Phosphopantetheine adenylyltransferase is an enzyme of coenzyme A biosynthesis, and the target here came from Acidobacteria bacterium ADurb.Bin340. The site was an exposed β-strand edge, flanked by hydrophobic patches and charged residues.

Target sequence: MMLAAPSKILGLRGVFVLKAIYPGSFDPVTLGHWDLIQRAEKLVDRLVVAVLHNPGKNPAFSVAERVDFLRELVAPFPNVEVATFHGLLVDFARQENAQCIVRGVRAFSDFEYEFQMALMNRKLHPDLETLFLMPKEEFSVLSSRMVREVGTMGGDITGMVPELFRERIAHRLMNPAELG

Starting 67-residue minibinder: GFTLIFVIREENGDYTIYIIRVNDEDPDDVEIIRVEIIKDENGDEEAAERAVLEVVKEAIEASRASR

In silico complex, binder last:
């Protein structure tokens, strides 16, 4: 029999490569997303930041724009890559040979929804686990929708998005006439 | 059953990891099967992060073996 028992080798030798997927629309990327990416890349061997190609509504930023922001942001991290996907997350995870999905859980109130999603994903892909991470408290209420609402009204989005992109995001939100 | 893994970074820098098993046939049958506290000794964040990674890998492997 060639089935291995659970490994006792503590990652010091790199015997196991833990590849995780962090999915989202990132429309646009926020400091909350950035915080979670930085936490996740330290806690897994490889991280795929997976941009949902068609989120079902009119995105404020094209998929190309969203991918470009993320690639600029994660460029210093050799173990992080950015990809796009369509359809079911579990099918993409299988395609990528990923072992887990990373999700942010900001408070106990989020757990019920995330638990139901984990049950569904596990039913469709039994070998796919869910790793829950908590972002910094200061980002617990931050969302892309909030960035879009403030920015389209000409409000100051400082402290909501990575500073590297702040002016580009603000300009784009105030000038929505261009579609992607 | 299947496994949920929570990694919480405490304010003091320690990590608390909860490994939770859920019964496939009864989702109300939830059991914490492991709680691991990884101390941030002397501010060596990289050592703590490596220890967390190892616990996560062990939990995934254990979950697969129990299926």
């Amino acid at each position: 029999m060639m089935l291995a028992a659970p490994s006792k080798i503590l990652g010091l030798r790199g015997v196991f490569v833990l590849k995780a997927i962090y999915p989202g629309s990132f429309d646009p990327v926020t400091l909350g997303h950035w915080d979670l990416i930085q936490r996740a890349e330290k806690l897994v061997d490889r991280l795929v930041v997976a941009v949902l190609h068609n989120p079902g509504k009119n995105p404020a930023f094209s998929v190309a724009e969203r991918v470009d922001f993320l690639r600029e942001l994660v460029a210093p991290f050799p173990n992080v890559e950015v990809a796009t996907f369509h359809g079911l997350l579990v099918d993409f995870a299988r395609q990528e040979n990923a072992q887990c999905i990373v999700r942010g859980v900001r408070a106990f109130s989020d757990f019920e929804y995330e638990f139901q999603m984990a049950l569904m994903n596990r039913k469709l892909h039994p070998d796919l686990e869910t790793l829950f991470l908590m972002p910094k408290e200061e980002f617990s209420v931050l969302s892309s929708r909030m960035v879009r609402e403030v920015g389209t009204m000409g409000g100051d989005i400082t402290g909501m998005v990575p500073e590297l992109f702040r002016e580009r995001i603000a300009h784009r939100l105030m000038n929505p006439a261009e579609l992607g | 059953g299947f496994t949920l893994i929570f990694v919480i970074r405490e304010e003091n820098g320690d990590y608390t990891i909860y490994i939770i098993r859920v019964n496939d046939e009864d989702p109300d049958d939830v059991e914490i099967i492991r709680v691991e506290i990884i101390k941030d000794e002397n501010g060596d964040e990289e050592a703590a992060e490596r220890a967390v990674l190892e616990v996560v890998k062990e939990a995934i492997e254990a979950s697969r073996a129990s299926r």

The binder's first strand paired with target Thr130 and Phe132, while its helix lay across target Phe16, Leu18 and Leu43. All structures and outcomes here were predicted by a model, not measured in an experiment. Each mutant was made from, and compared with, the best design so far, called the template.

## Mutant 1: F6N/A65N

Binder Phe6 rested against target Phe111 and Phe132, while Ala65 had no steady partner. The result was a predicted loss. Asn6 reached the same rings, but a polar amide probably suited them poorly.

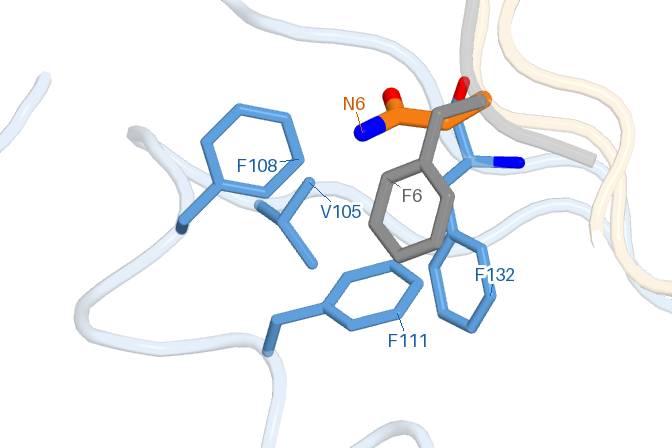
F6N near target Phe111 and Phe132, with the old side chain gray, the new one orange and target residues blue. Dashes in these pictures mark polar contacts in a single prediction; the discussion ignores those that don't recur across predictions.

## Mutant 2: F2Y/E49R

Binder Phe2 touched target Leu119 and Arg122, and Glu49 met target Lys42 and Leu43. This pair brought a predicted loss. Tyr2 kept its partners, while Arg49 left Leu43 and hydrogen-bonded to the Lys42 backbone. Positive charge beside that lysine may have hurt.

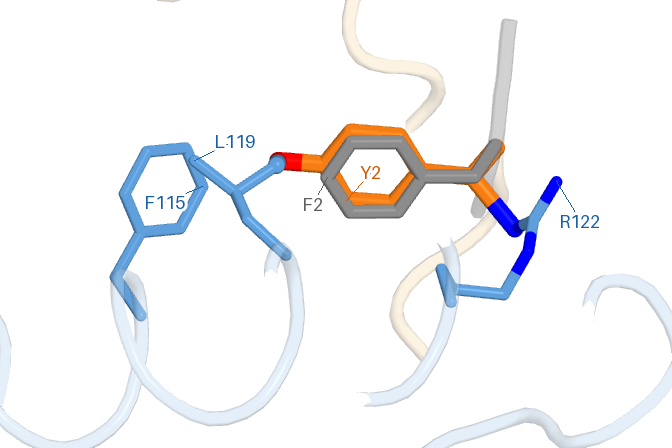
F2Y beside target Phe115, Leu119 and Arg122.

## Mutant 3: E54L/S63K

On the binder's helix, Glu54 made no lasting contact and Ser63 hydrogen-bonded to target Glu129. A predicted loss followed. Lys63 formed a salt bridge with Glu129 but also approached target Arg122, whose repulsion perhaps outweighed it.

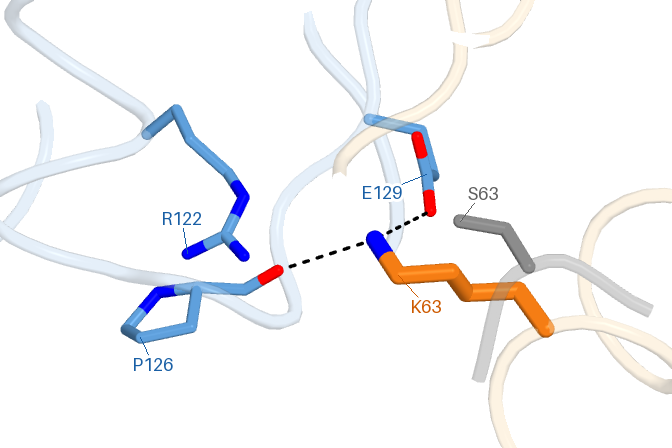
S63K among target Arg122, Pro126 and Glu129.

## Mutant 4: F2R/K57M

Binder Phe2 lay on target Leu119 and Arg122. Binder Lys57 touched target Phe16 and Leu18, hydrogen-bonded to the Phe16 backbone and formed a salt bridge with target Asp45. The predicted loss was large, and the binder could not be placed reliably. Methionine cannot replace lysine's polar bonds, and Arg2 may have repelled Arg122.

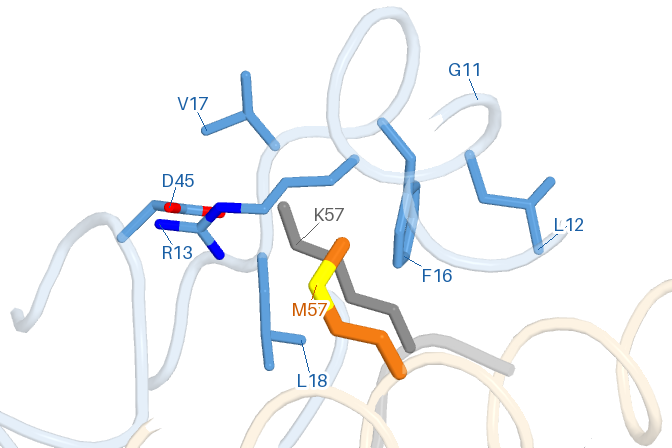
K57M near target Phe16, Leu18 and Asp45.

## Mutant 5: T3R/R9Y/Y15L/D24Q

In the binder, Thr3 grazed target Glu129 and Thr130, Arg9 sat near target Arg39, Tyr15 brushed target Leu43, and Asp24 had no regular partner. Together the changes gave a predicted loss.

Arg3 reached target Arg122 and Pro126, which Gln24 skimmed; Tyr9 met target Phe108 and Met134, and Leu15 held no contact. The binder shifted, pulling its Phe2 off target Leu119 and Arg122 and its Leu4 off target Phe115, apparently a poor trade.

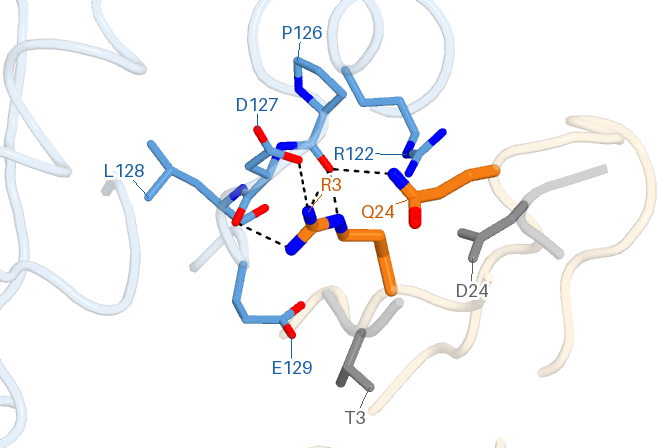
T3R/D24Q near target Arg122 and Pro126, with the old binder overlaid on the new pose.

## Mutant 6: F2S/K57Q

Binder Phe2 again started against target Leu119 and Arg122, and Lys57 against target Phe16, Leu18 and Asp45. The mutant showed a predicted loss, with no dependable pose. Removing the ring, the salt bridge or both could have been responsible.

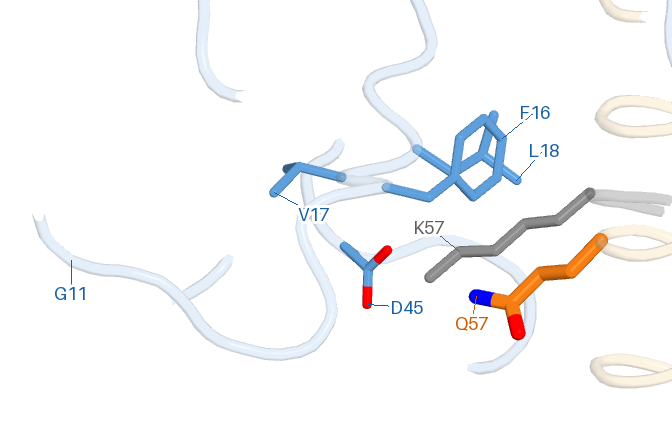
K57Q beside target Phe16, Leu18 and Asp45.

## Mutant 7: F2V/I5V

Binder Phe2 covered target Leu119 and Arg122, while Ile5 made backbone hydrogen bonds with target Thr130 and Phe132 and touched target Leu131. The outcome was a predicted loss. Both valines kept those partners, so the contacts gave no clear explanation, though smaller side chains may have buried less surface.

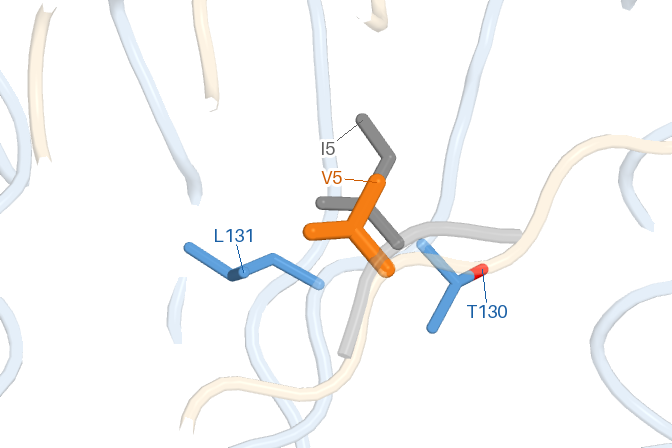
I5V alongside target Thr130 and Leu131.

## Mutant 8: I8W/E49Q/V52Y/I60L

Binder Ile8 touched target Met134, Glu49 target Lys42 and Leu43, Val52 that same leucine, and Ile60 target Leu18 and Glu129. A large predicted loss resulted, leaving the pose uncertain. Bulky Trp8 and Tyr52 were plausible culprits, but neither was tested alone.

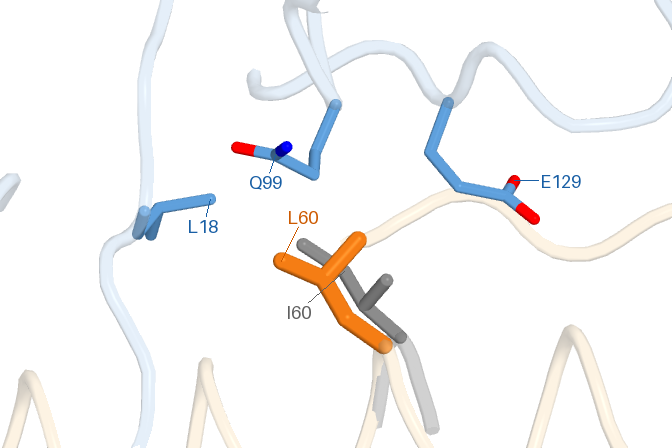
I60L near target Leu18, Gln99 and Glu129, with the mutant overlaid on the earlier pose.

## Mutant 9: V56I/E61Q

Binder Val56 sat against target Leu18, and Glu61 against target Phe16. These changes produced a predicted gain and became part of the template. Ile56 now spanned target Leu18 and Leu131, while Gln61 only grazed Phe16. Isoleucine's extra carbon may have filled a hydrophobic gap.

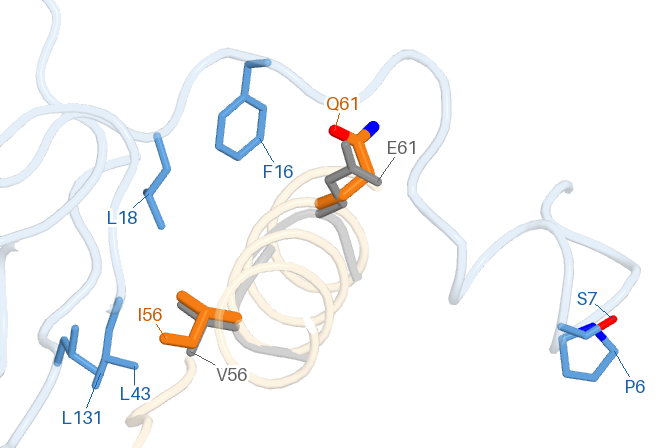
V56I/E61Q among target Phe16, Leu18 and Leu131.

## Mutant 10: R9H/E58R

Binder Arg9 only skimmed target Arg39, and Glu58 had no stable contact. The prediction hardly moved, so the template stayed. His9 and Arg58 remained just as peripheral, which probably explained it.

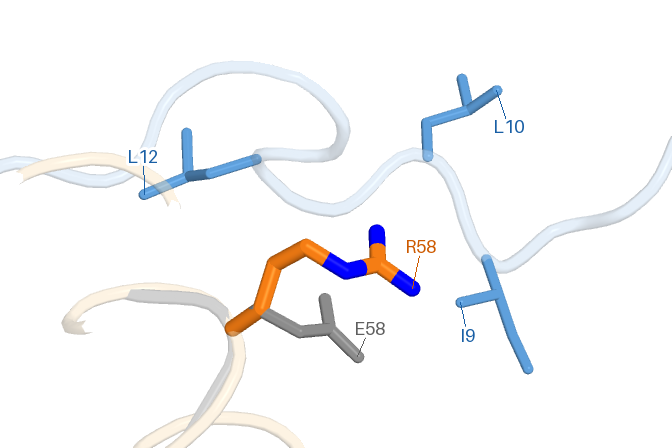
E58R with target Ile9, Leu10 and Leu12.

## Mutant 11: F6Y/I8M

Binder Phe6 met target Phe111 and Phe132, and Ile8 met target Met134. Neither a gain nor a loss was predicted, and the template stood. Tyr6 touched target Val105, Phe108 and Phe132, while Met8 kept Met134, suggesting an even exchange of packing.

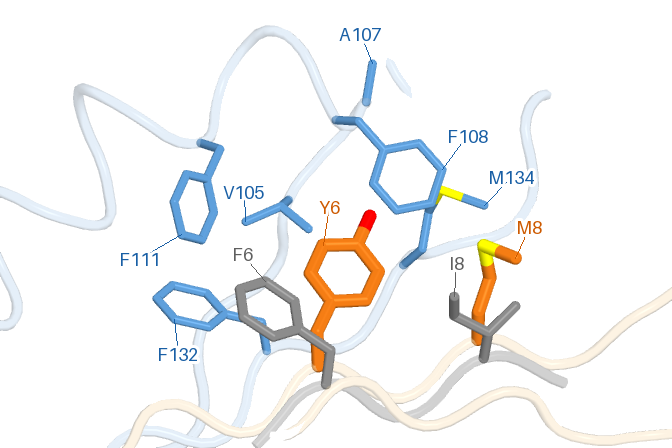
F6Y/I8M near target Val105, Phe108, Phe111, Phe132 and Met134.

## Mutant 12: F6L/I38K

Binder Phe6 lay against target Phe111 and Phe132, whereas the loop residue Ile38 had no steady partner. A predicted gain made this the new template. Leu6 kept Phe132, Lys38 stayed uninvolved, and binder Arg64 picked up target Gln99. Leucine may have fitted more easily among the rings, though the contacts did not show which change helped.

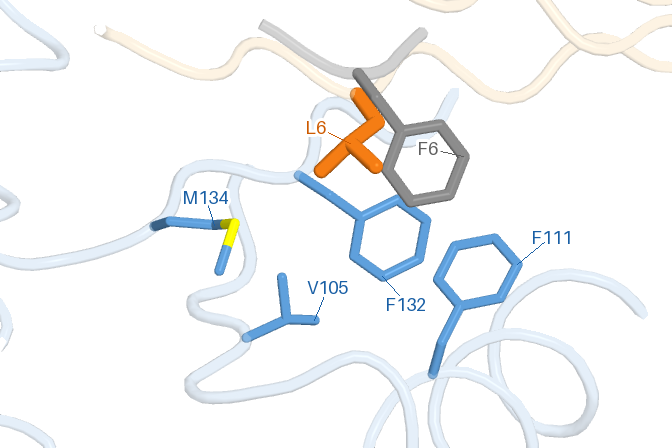
F6L beside target Phe111 and Phe132.

## Mutant 13: P27L/L53R

Binder Pro27 made no consistent contact, while Leu53 touched target Leu18, Leu43 and Val44. The prediction was about level, and the template was kept. Leu27 reached target Leu119, and Arg53 swapped Leu18 for a hydrogen bond to the target's Lys42 backbone. New and lost contacts may have cancelled out.

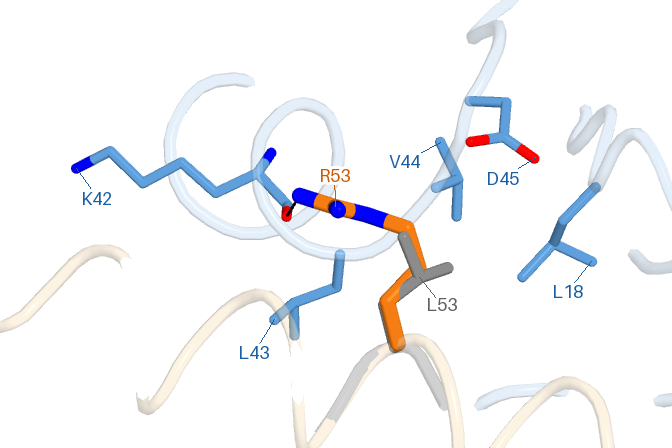
L53R among target Leu18, Lys42, Leu43 and Val44.

## Mutant 14: I8K/V22S/V52A/E58S

Binder Ile8, Val22 and Val52 touched target Met134, Phe115 and Leu43 respectively; Glu58 had no regular partner. This set came out as a predicted loss. Lys8 still reached Met134, but Ala52 scarcely met Leu43 and neither serine held a contact. Thinner hydrophobic packing was a likely cause.

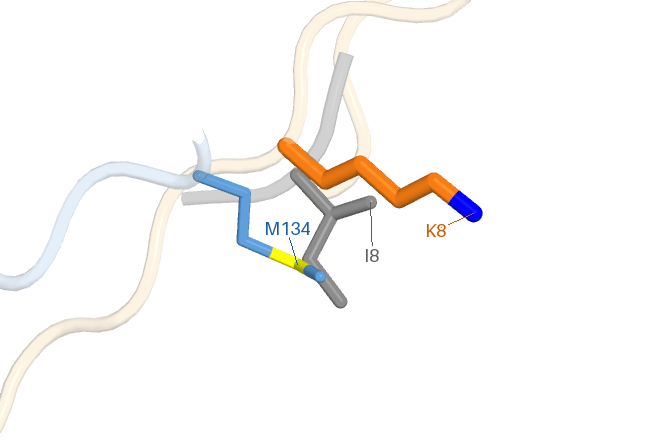
I8K next to target Met134.

## Mutant 15: L6I/V52H

Binder Leu6 rested on target Phe132, and Val52 on target Leu43. Changing both led to a large predicted loss and no trustworthy pose. Histidine may have been too big and polar for Leu43, although isoleucine's different branching could also have mattered.

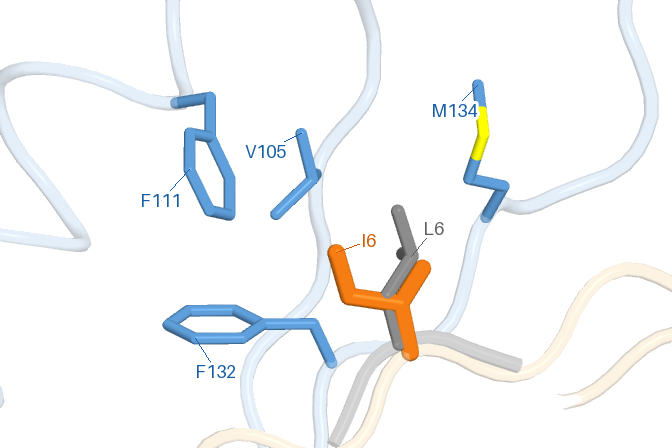
L6I near target Phe111 and Phe132.

## Mutant 16: R9H/D24Q/L53R/E58R

Binder Arg9 lay near the like-charged target Arg39, Leu53 touched target Leu18, Leu43 and Val44, and Asp24 and Glu58 lacked steady contacts. The combination gave a predicted gain, and all four changes entered the template.

Gln24 and Arg53 hydrogen-bonded to the backbones of target Arg122 and Lys42 respectively, His9 brushed Arg39, and Arg58 stayed free. Binder Leu6, Ile20 and Val22 added packing on target Phe111, Phe115 and Leu119. Each change had appeared before in a level or losing mutant, so the benefit probably depended on context.

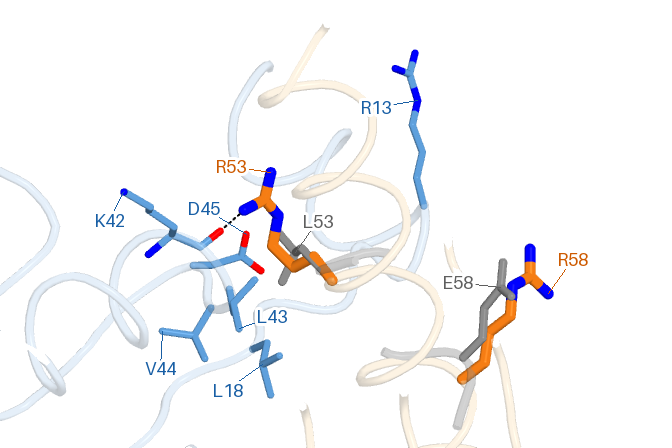
L53R/E58R with target Arg13, Lys42, Leu43 and Val44.

## Mutant 17: Y15F/I56K

Binder Tyr15 touched target Leu43, and Ile56 nestled against target Leu18 and Leu131. Here the predicted loss was large, with no reliable placement of the binder. Burying lysine's charge between two leucines seemed a likelier cause than losing tyrosine's hydroxyl.

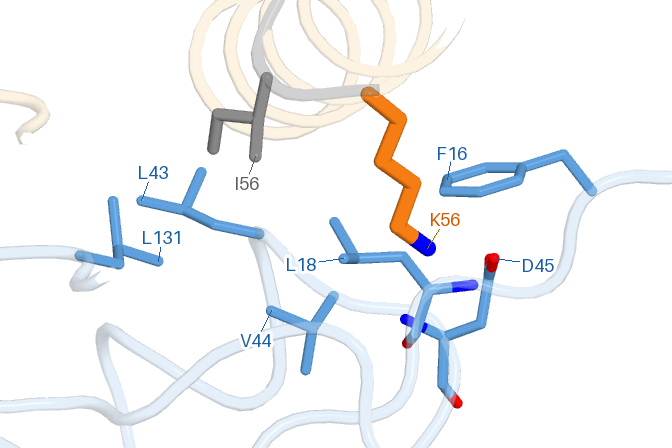
I56K near target Leu18 and Leu131, with the mutant overlaid on the earlier pose.

## The final design

Mutant 16 was the best overall, a large predicted gain over the start with a confidently modelled interface. It carried F6L/R9H/D24Q/I38K/L53R/V56I/E58R/E61Q.

Final sequence: GFTLILVIHEENGDYTIYIIRVNQEDPDDVEIIRVEIKKDENGDEEAAERAVREVIKRAIQASRASR

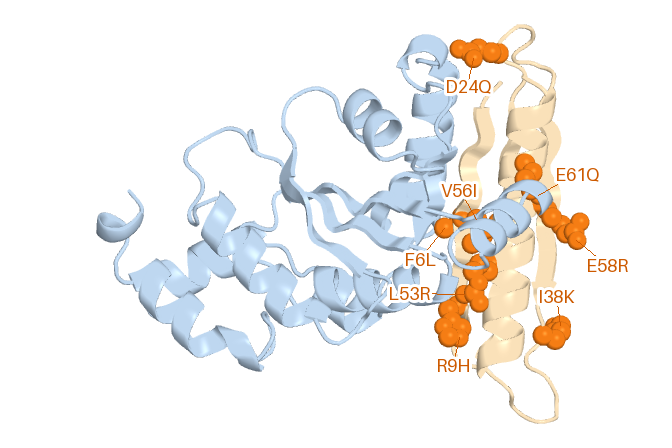
The final complex, with the target pale blue, the binder pale orange and side chains that differ from the start as orange spheres.

The predictions favored a binder strand paired with target Thr130 and Phe132 through the backbones of Ile5 and Val7. Around it, hydrophobic binder residues Phe2, Leu4, Leu6, Ile20 and Val22 covered the patch formed by target Phe111, Phe115 and Leu119. On the binder's helix, compact Val52 suited target Leu43, and Ile56 suited target Leu18 and Leu131.

At the rim, they favored polar partners: binder Lys57 for target Asp45, Ser63 for target Glu129, and Gln24 and Arg53 for exposed target backbone. Because changes always came in groups, the cautions are inferences. The predictions argued against replacing binder Phe2 or Lys57, putting a small polar residue at position 6, enlarging or shrinking Val52, and placing a charge at position 56.